A binder for this site on a pentapeptide repeat-containing protein from Alphaproteobacteria has a mixed surface to satisfy. Its strands and loops set hydrophobic side chains beside charges and backbone polar groups, and covering the former risks stripping water from the latter.

Target sequence: MIVVHEEITQSELLLRYVSGQRRFHNLDVCDDGSDALVGAHLDNIEIIDCFVVASFRNASLKNAVVHANVKTCDFSGADLSGSDFRGAALCATVFTGANMEGADFTGAFYFSDALGTGEKPDW

The starting design, a 73-residue helical minibinder: SYIRGAYLYYQQITGASKEEILEIARVMKINAKMVRKYGTEEDKAKLNDLIEITVKELRSYPHADEYIDALLN

All structures and binding changes here are computed predictions, not measurements. Each step substitutes residues in the incumbent, the best binder so far.

Q: Binder Y10, in helix 1, lies against target K71 and T72 and makes a backbone hydrogen bond to K71. Binder I24, in helix 2, touches target I2. Is Y10M+I24M deleterious to binding?

A: Yes, it is predicted to be, and the starting design stays. No reliable pose emerges. Flexible methionines may fit less snugly, but either substitution could be responsible.

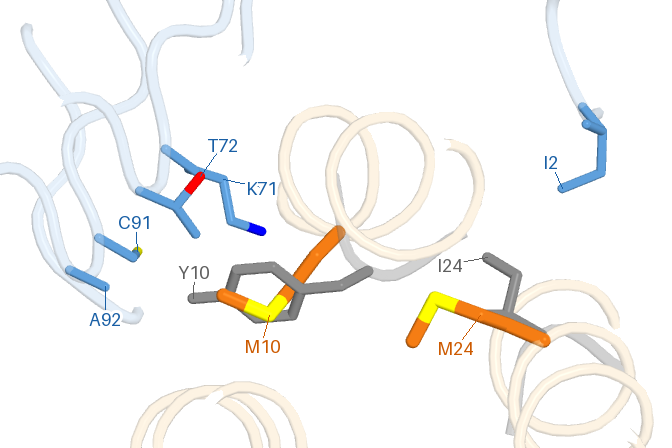
Y10M+I24M overlaid on the incumbent's pose, with old side chains gray, new ones orange, and target residues, including I2, K71 and T72, blue. These views use one predicted model apiece and draw its polar contacts as dashes; the description keeps to bonds found in a majority of the models.

Q: Binder R4, in helix 1, pairs with target E7 and touches C30. Binder E57, in helix 3, pairs with target K71 and touches C91 and F111. Is R4I+E57L worth pursuing?

A: No, it is predicted to bind worse. Its placement is uncertain, but hydrocarbon side chains cannot form either salt bridge, a plausible cost.

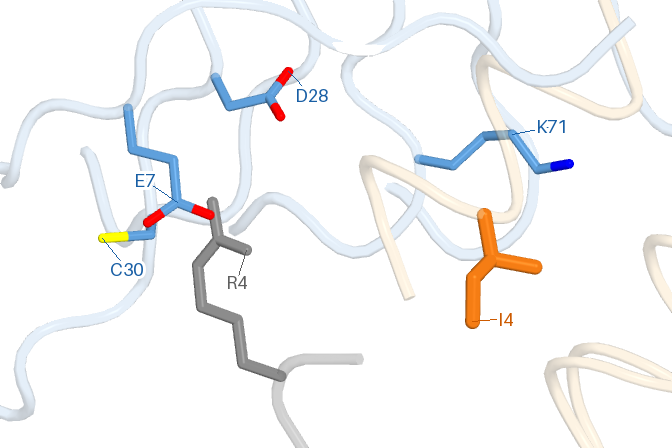
R4I overlaid on the incumbent's pose near target E7, D28 and C30.

Q: Binder I13, in helix 1, grazes target K71, the salt-bridge partner of binder E57. Does binding go down after I13V+E57K?

A: Yes, predicted binding falls. The complex is poorly defined. Repulsion between the new lysine and target K71 seems likely, though I13V may contribute.

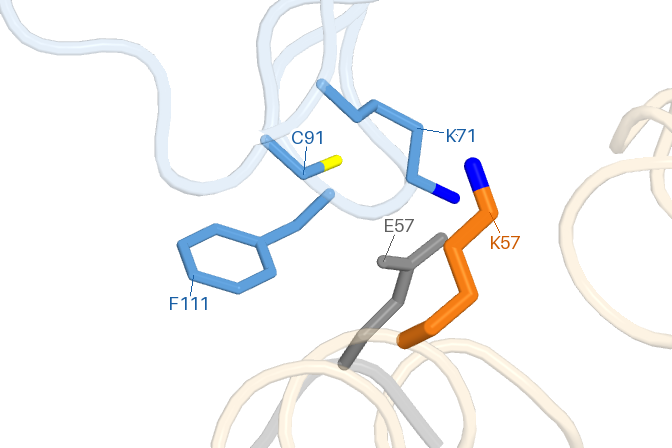
E57K overlaid on the incumbent's pose near target K71, C91 and F111.

Q: Binder L8, in helix 1, only brushes target D28 and F51, while binder K46, in helix 3, forms a salt bridge with target D31. Does L8F+K46I attach better?

A: No, it is expected to attach about as before, and is not kept. Binder F8 reaches target I2, and binder I46 has no lasting partner. Either the bridge matters little or the new packing offsets its loss.

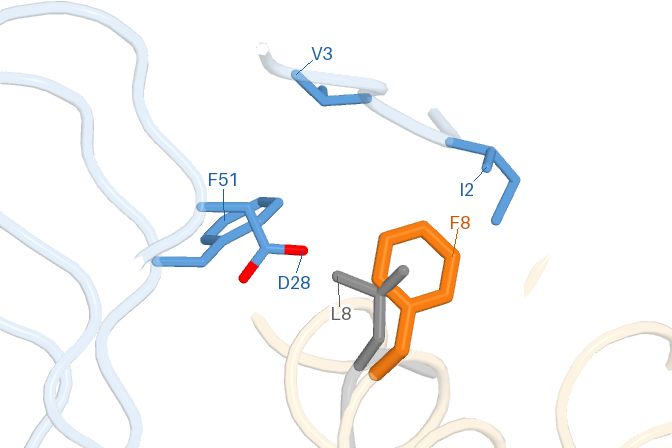
L8F beside target I2, V3, D28 and F51.

Q: Binder Q11, in helix 1, hydrogen-bonds to the backbone of target V52 and K71, and meets target N69 through packing and a backbone hydrogen bond. Binder K18, in helix 2, makes no persistent contact. Is Q11L+K18R neutral?

A: No, it is computed to be detrimental. No dependable pose shows why. Leucine gives up the side-chain hydrogen bonds, perhaps without compensation in this background, but its effect cannot be separated from that of K18R.

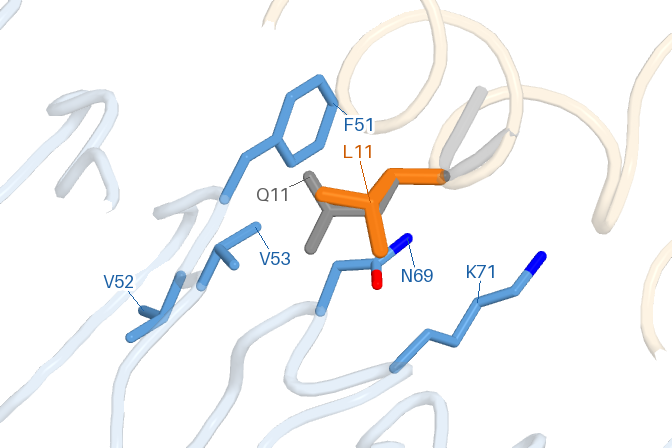
Q11L overlaid on the incumbent's pose near target F51, V52, N69 and K71.

Q: Binder Y9, in helix 1, rests on target I2, and binder Y61, in a loop, rests on target S112. Is Y9V+Y61T deleterious?

A: Yes, according to the prediction. The binder cannot be placed with confidence; trading rings for short branched side chains may remove useful packing at either spot.

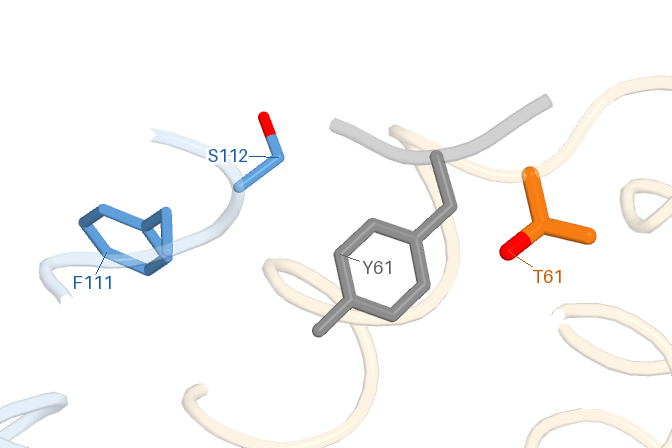
Y61T overlaid on the incumbent's pose near target F111 and S112.

Q: Binder E57 offers its charge to target K71 while lying against C91 and F111. Is E57Q alone worth pursuing?

A: No, its modelled binding is worse. The new contacts are uncertain, but glutamine keeps roughly the shape of glutamate, suggesting that the negative charge itself matters.

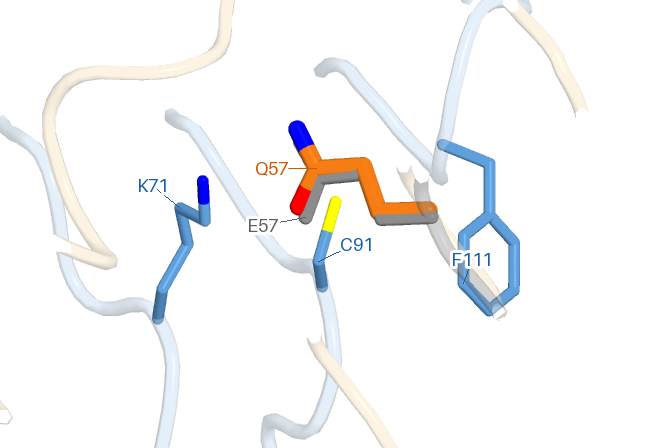
E57Q overlaid on the incumbent's pose near target K71, C91 and F111.

Q: Binder Y7, in helix 1, leans on target T72, as binder Y61 does on target S112. Does binding drop after Y7H+Y61S?

A: Yes, it is predicted to drop. No clear arrangement results. Both replacements are smaller and may cover the target less well, though neither is tested alone.

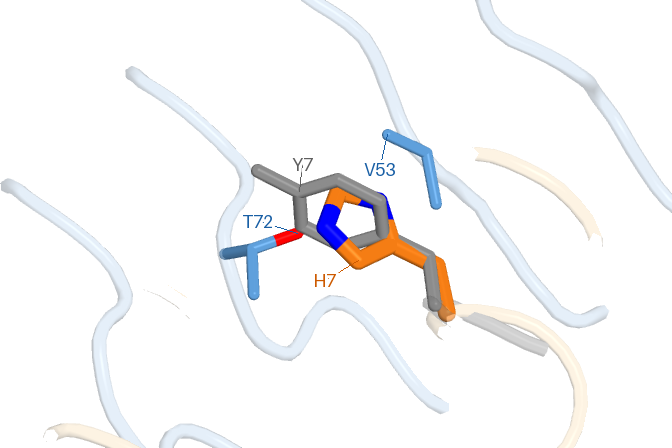
Y7H overlaid on the incumbent's pose near target V53 and T72.

Q: The amide of binder Q11 bonds to the target backbone at V52 and K71. Does the binder attach better after Q11E?

A: No, it is expected to attach less well. The pose is unresolved. Glutamate cannot donate hydrogen bonds as the amide does, and its charge is probably costly to bury here.

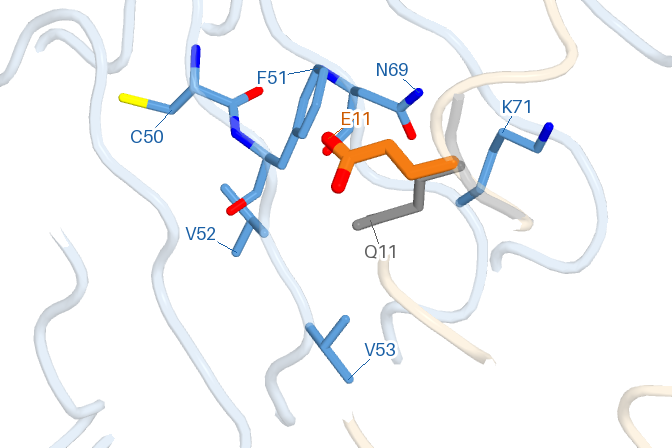
Q11E overlaid on the incumbent's pose near target F51, V52, N69 and K71.

Q: In helix 3, binder K56 and E57 both touch target F111, and the glutamate also pairs with target K71. Is K56I+E57K neutral?

A: No, the prediction is unfavorable. There is no trustworthy pose, and the role of K56I is unknown. Still, every variant that removes the acid at binder position 57 fares worse, which points to the salt bridge.

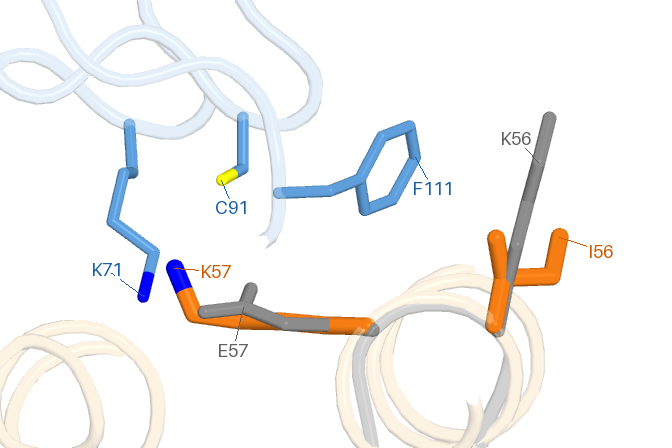
K56I+E57K overlaid on the incumbent's pose near target K71, C91 and F111.

Q: Binder Q11 reaches the backbone of target V52 and K71. Is Q11N, which shortens it by one carbon, deleterious?

A: No, it is predicted to be neutral, and the starting design remains the incumbent. Binder N11 loses those bonds but keeps its contacts with target N69, while binder L8 settles against target D28. The lost bonds thus appear dispensable or replaceable.

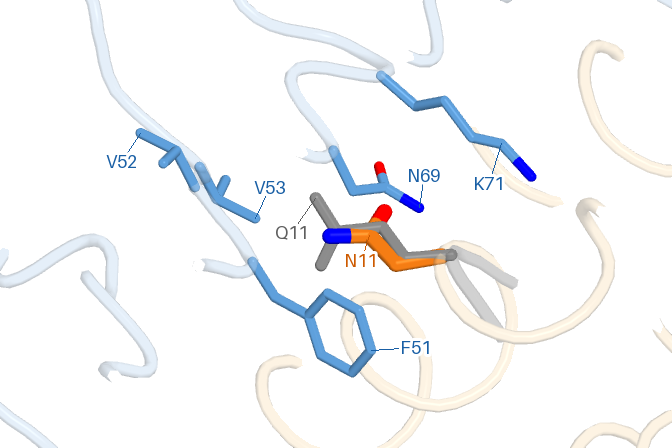
Q11N beside target F51, V52, N69 and K71.

Q: Binder Q12, in helix 1, touches target I2, V3 and F51 and hydrogen-bonds to the V3 backbone. Binder I53, in helix 3, sits on target A92. Is Q12R+I53V worth pursuing?

A: Yes, it is predicted to bind better and becomes the incumbent. Binder R12 keeps the backbone bond and the contact with target F51, and adds a salt bridge to target D28. Binder V53 still meets target A92, and binder Q11 gains packing against target F51. The new charge pair is a likely contributor, although the two substitutions are not separated.

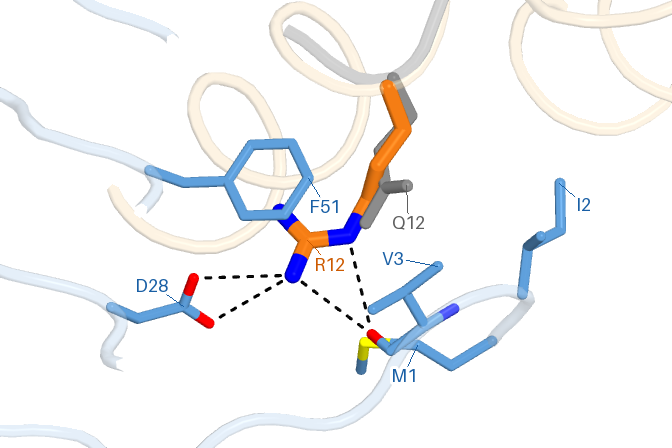
Q12R beside target I2, V3, D28 and F51.

Q: Binder Q11 now lies against target F51 and N69 and bonds to the backbone of target V52. Does binding go down after Q11W?

A: Yes, predicted binding falls sharply. No convincing complex forms, probably because the indole is too bulky for a position so near the target backbone.

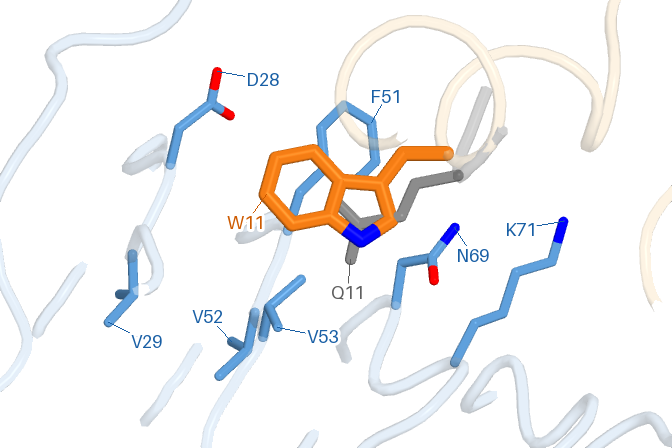
Q11W beside target F51, V52, V53, N69 and K71.

Q: Binder L8 scarcely reaches target D28. Does the binder attach better after L8K?

A: Yes, far better in the prediction, and L8K joins the incumbent. Binder K8 lies against target E7 and forms a salt bridge with it, while binder Q11 regains its bond to the target K71 backbone. Phenylalanine here, paired with K46I, brings no gain, so charge matched to this acidic patch is the likely explanation.

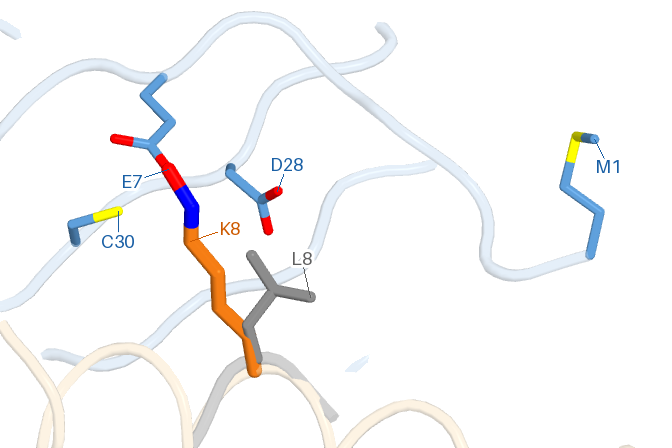
L8K beside target E7, D28 and C30.

Q: Binder V53 covers target A92, and binder Y61 touches target S112. Is V53A+Y61W neutral?

A: No, it is computed to be strongly detrimental and is discarded. Binder A53 only skims target A92 and F111, binder W61 finds no stable contact, and binder K8 loses its packing against target E7. Alanine may be too small, tryptophan ill-fitting, or both.

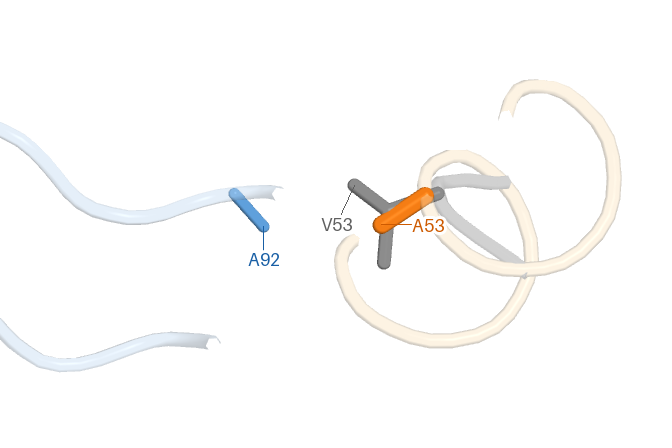
V53A beside target A92.

Q: Binder Q11 touches target F51 and N69 and bonds to the backbone of V52 and K71. Binder S60, in helix 3, touches target F111 and makes a backbone hydrogen bond to S112. Is Q11L+S60T deleterious?

A: No, it is predicted to be advantageous, and both substitutions are kept. Binder L11 nestles among target F51, V52, V53, N69 and K71, retaining the backbone bond to N69. Binder T60 touches target F111 and hydrogen-bonds to S112. Binder K8 loses packing against target E7 but keeps the salt bridge.

Hydrophobic contact plausibly repays the lost amide bonds. Since Q11L+K18R fares worse in the starting design, leucine's value may depend on its companion substitution or on binder K8 and R12 holding helix 1 in place.

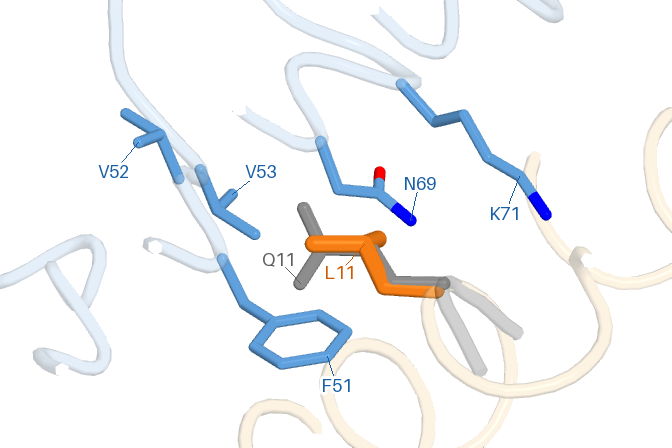
Q11L beside target F51, V52, V53, N69 and K71.

The best design overall carries L8K+Q11L+Q12R+I53V+S60T and is predicted to bind far better than the start.

Final sequence: SYIRGAYKYYLRITGASKEEILEIARVMKINAKMVRKYGTEEDKAKLNDLIEVTVKELRTYPHADEYIDALLN

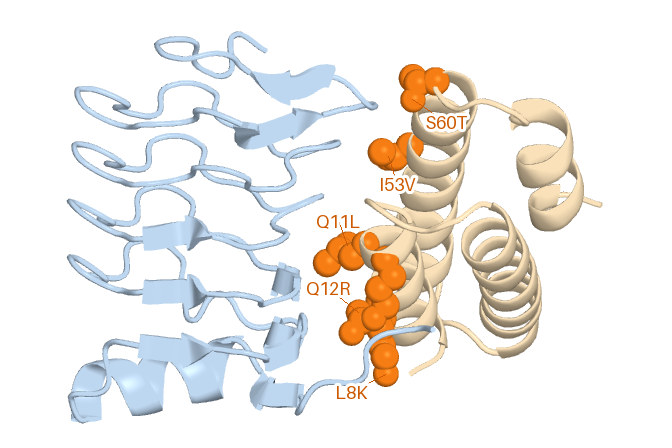
The final complex, with the target pale blue, the binder pale orange, and side chains that differ from the start as orange spheres.

The predictions favor a binder that matches the target's charges around a closely packed center. In binder helix 1, that means lysine at 8 and arginine at 12, facing target E7 and D28. Binder position 11 suits a medium-sized, uncharged side chain: an amide serves in the starting design, and leucine serves alongside the other retained substitutions. In binder helix 3, the predictions favor glutamate at 57 for target K71, and accommodate a branched hydrophobic residue at 53 over target A92 and threonine at 60 beside target F111 and S112.

They disfavor an acid or a very large ring at binder position 11, and a neutral or positive residue at 57. On the weaker evidence of paired substitutions, they also discourage shrinking binder position 53 to alanine or replacing the binder's tyrosines at 7, 9, 10 and 61.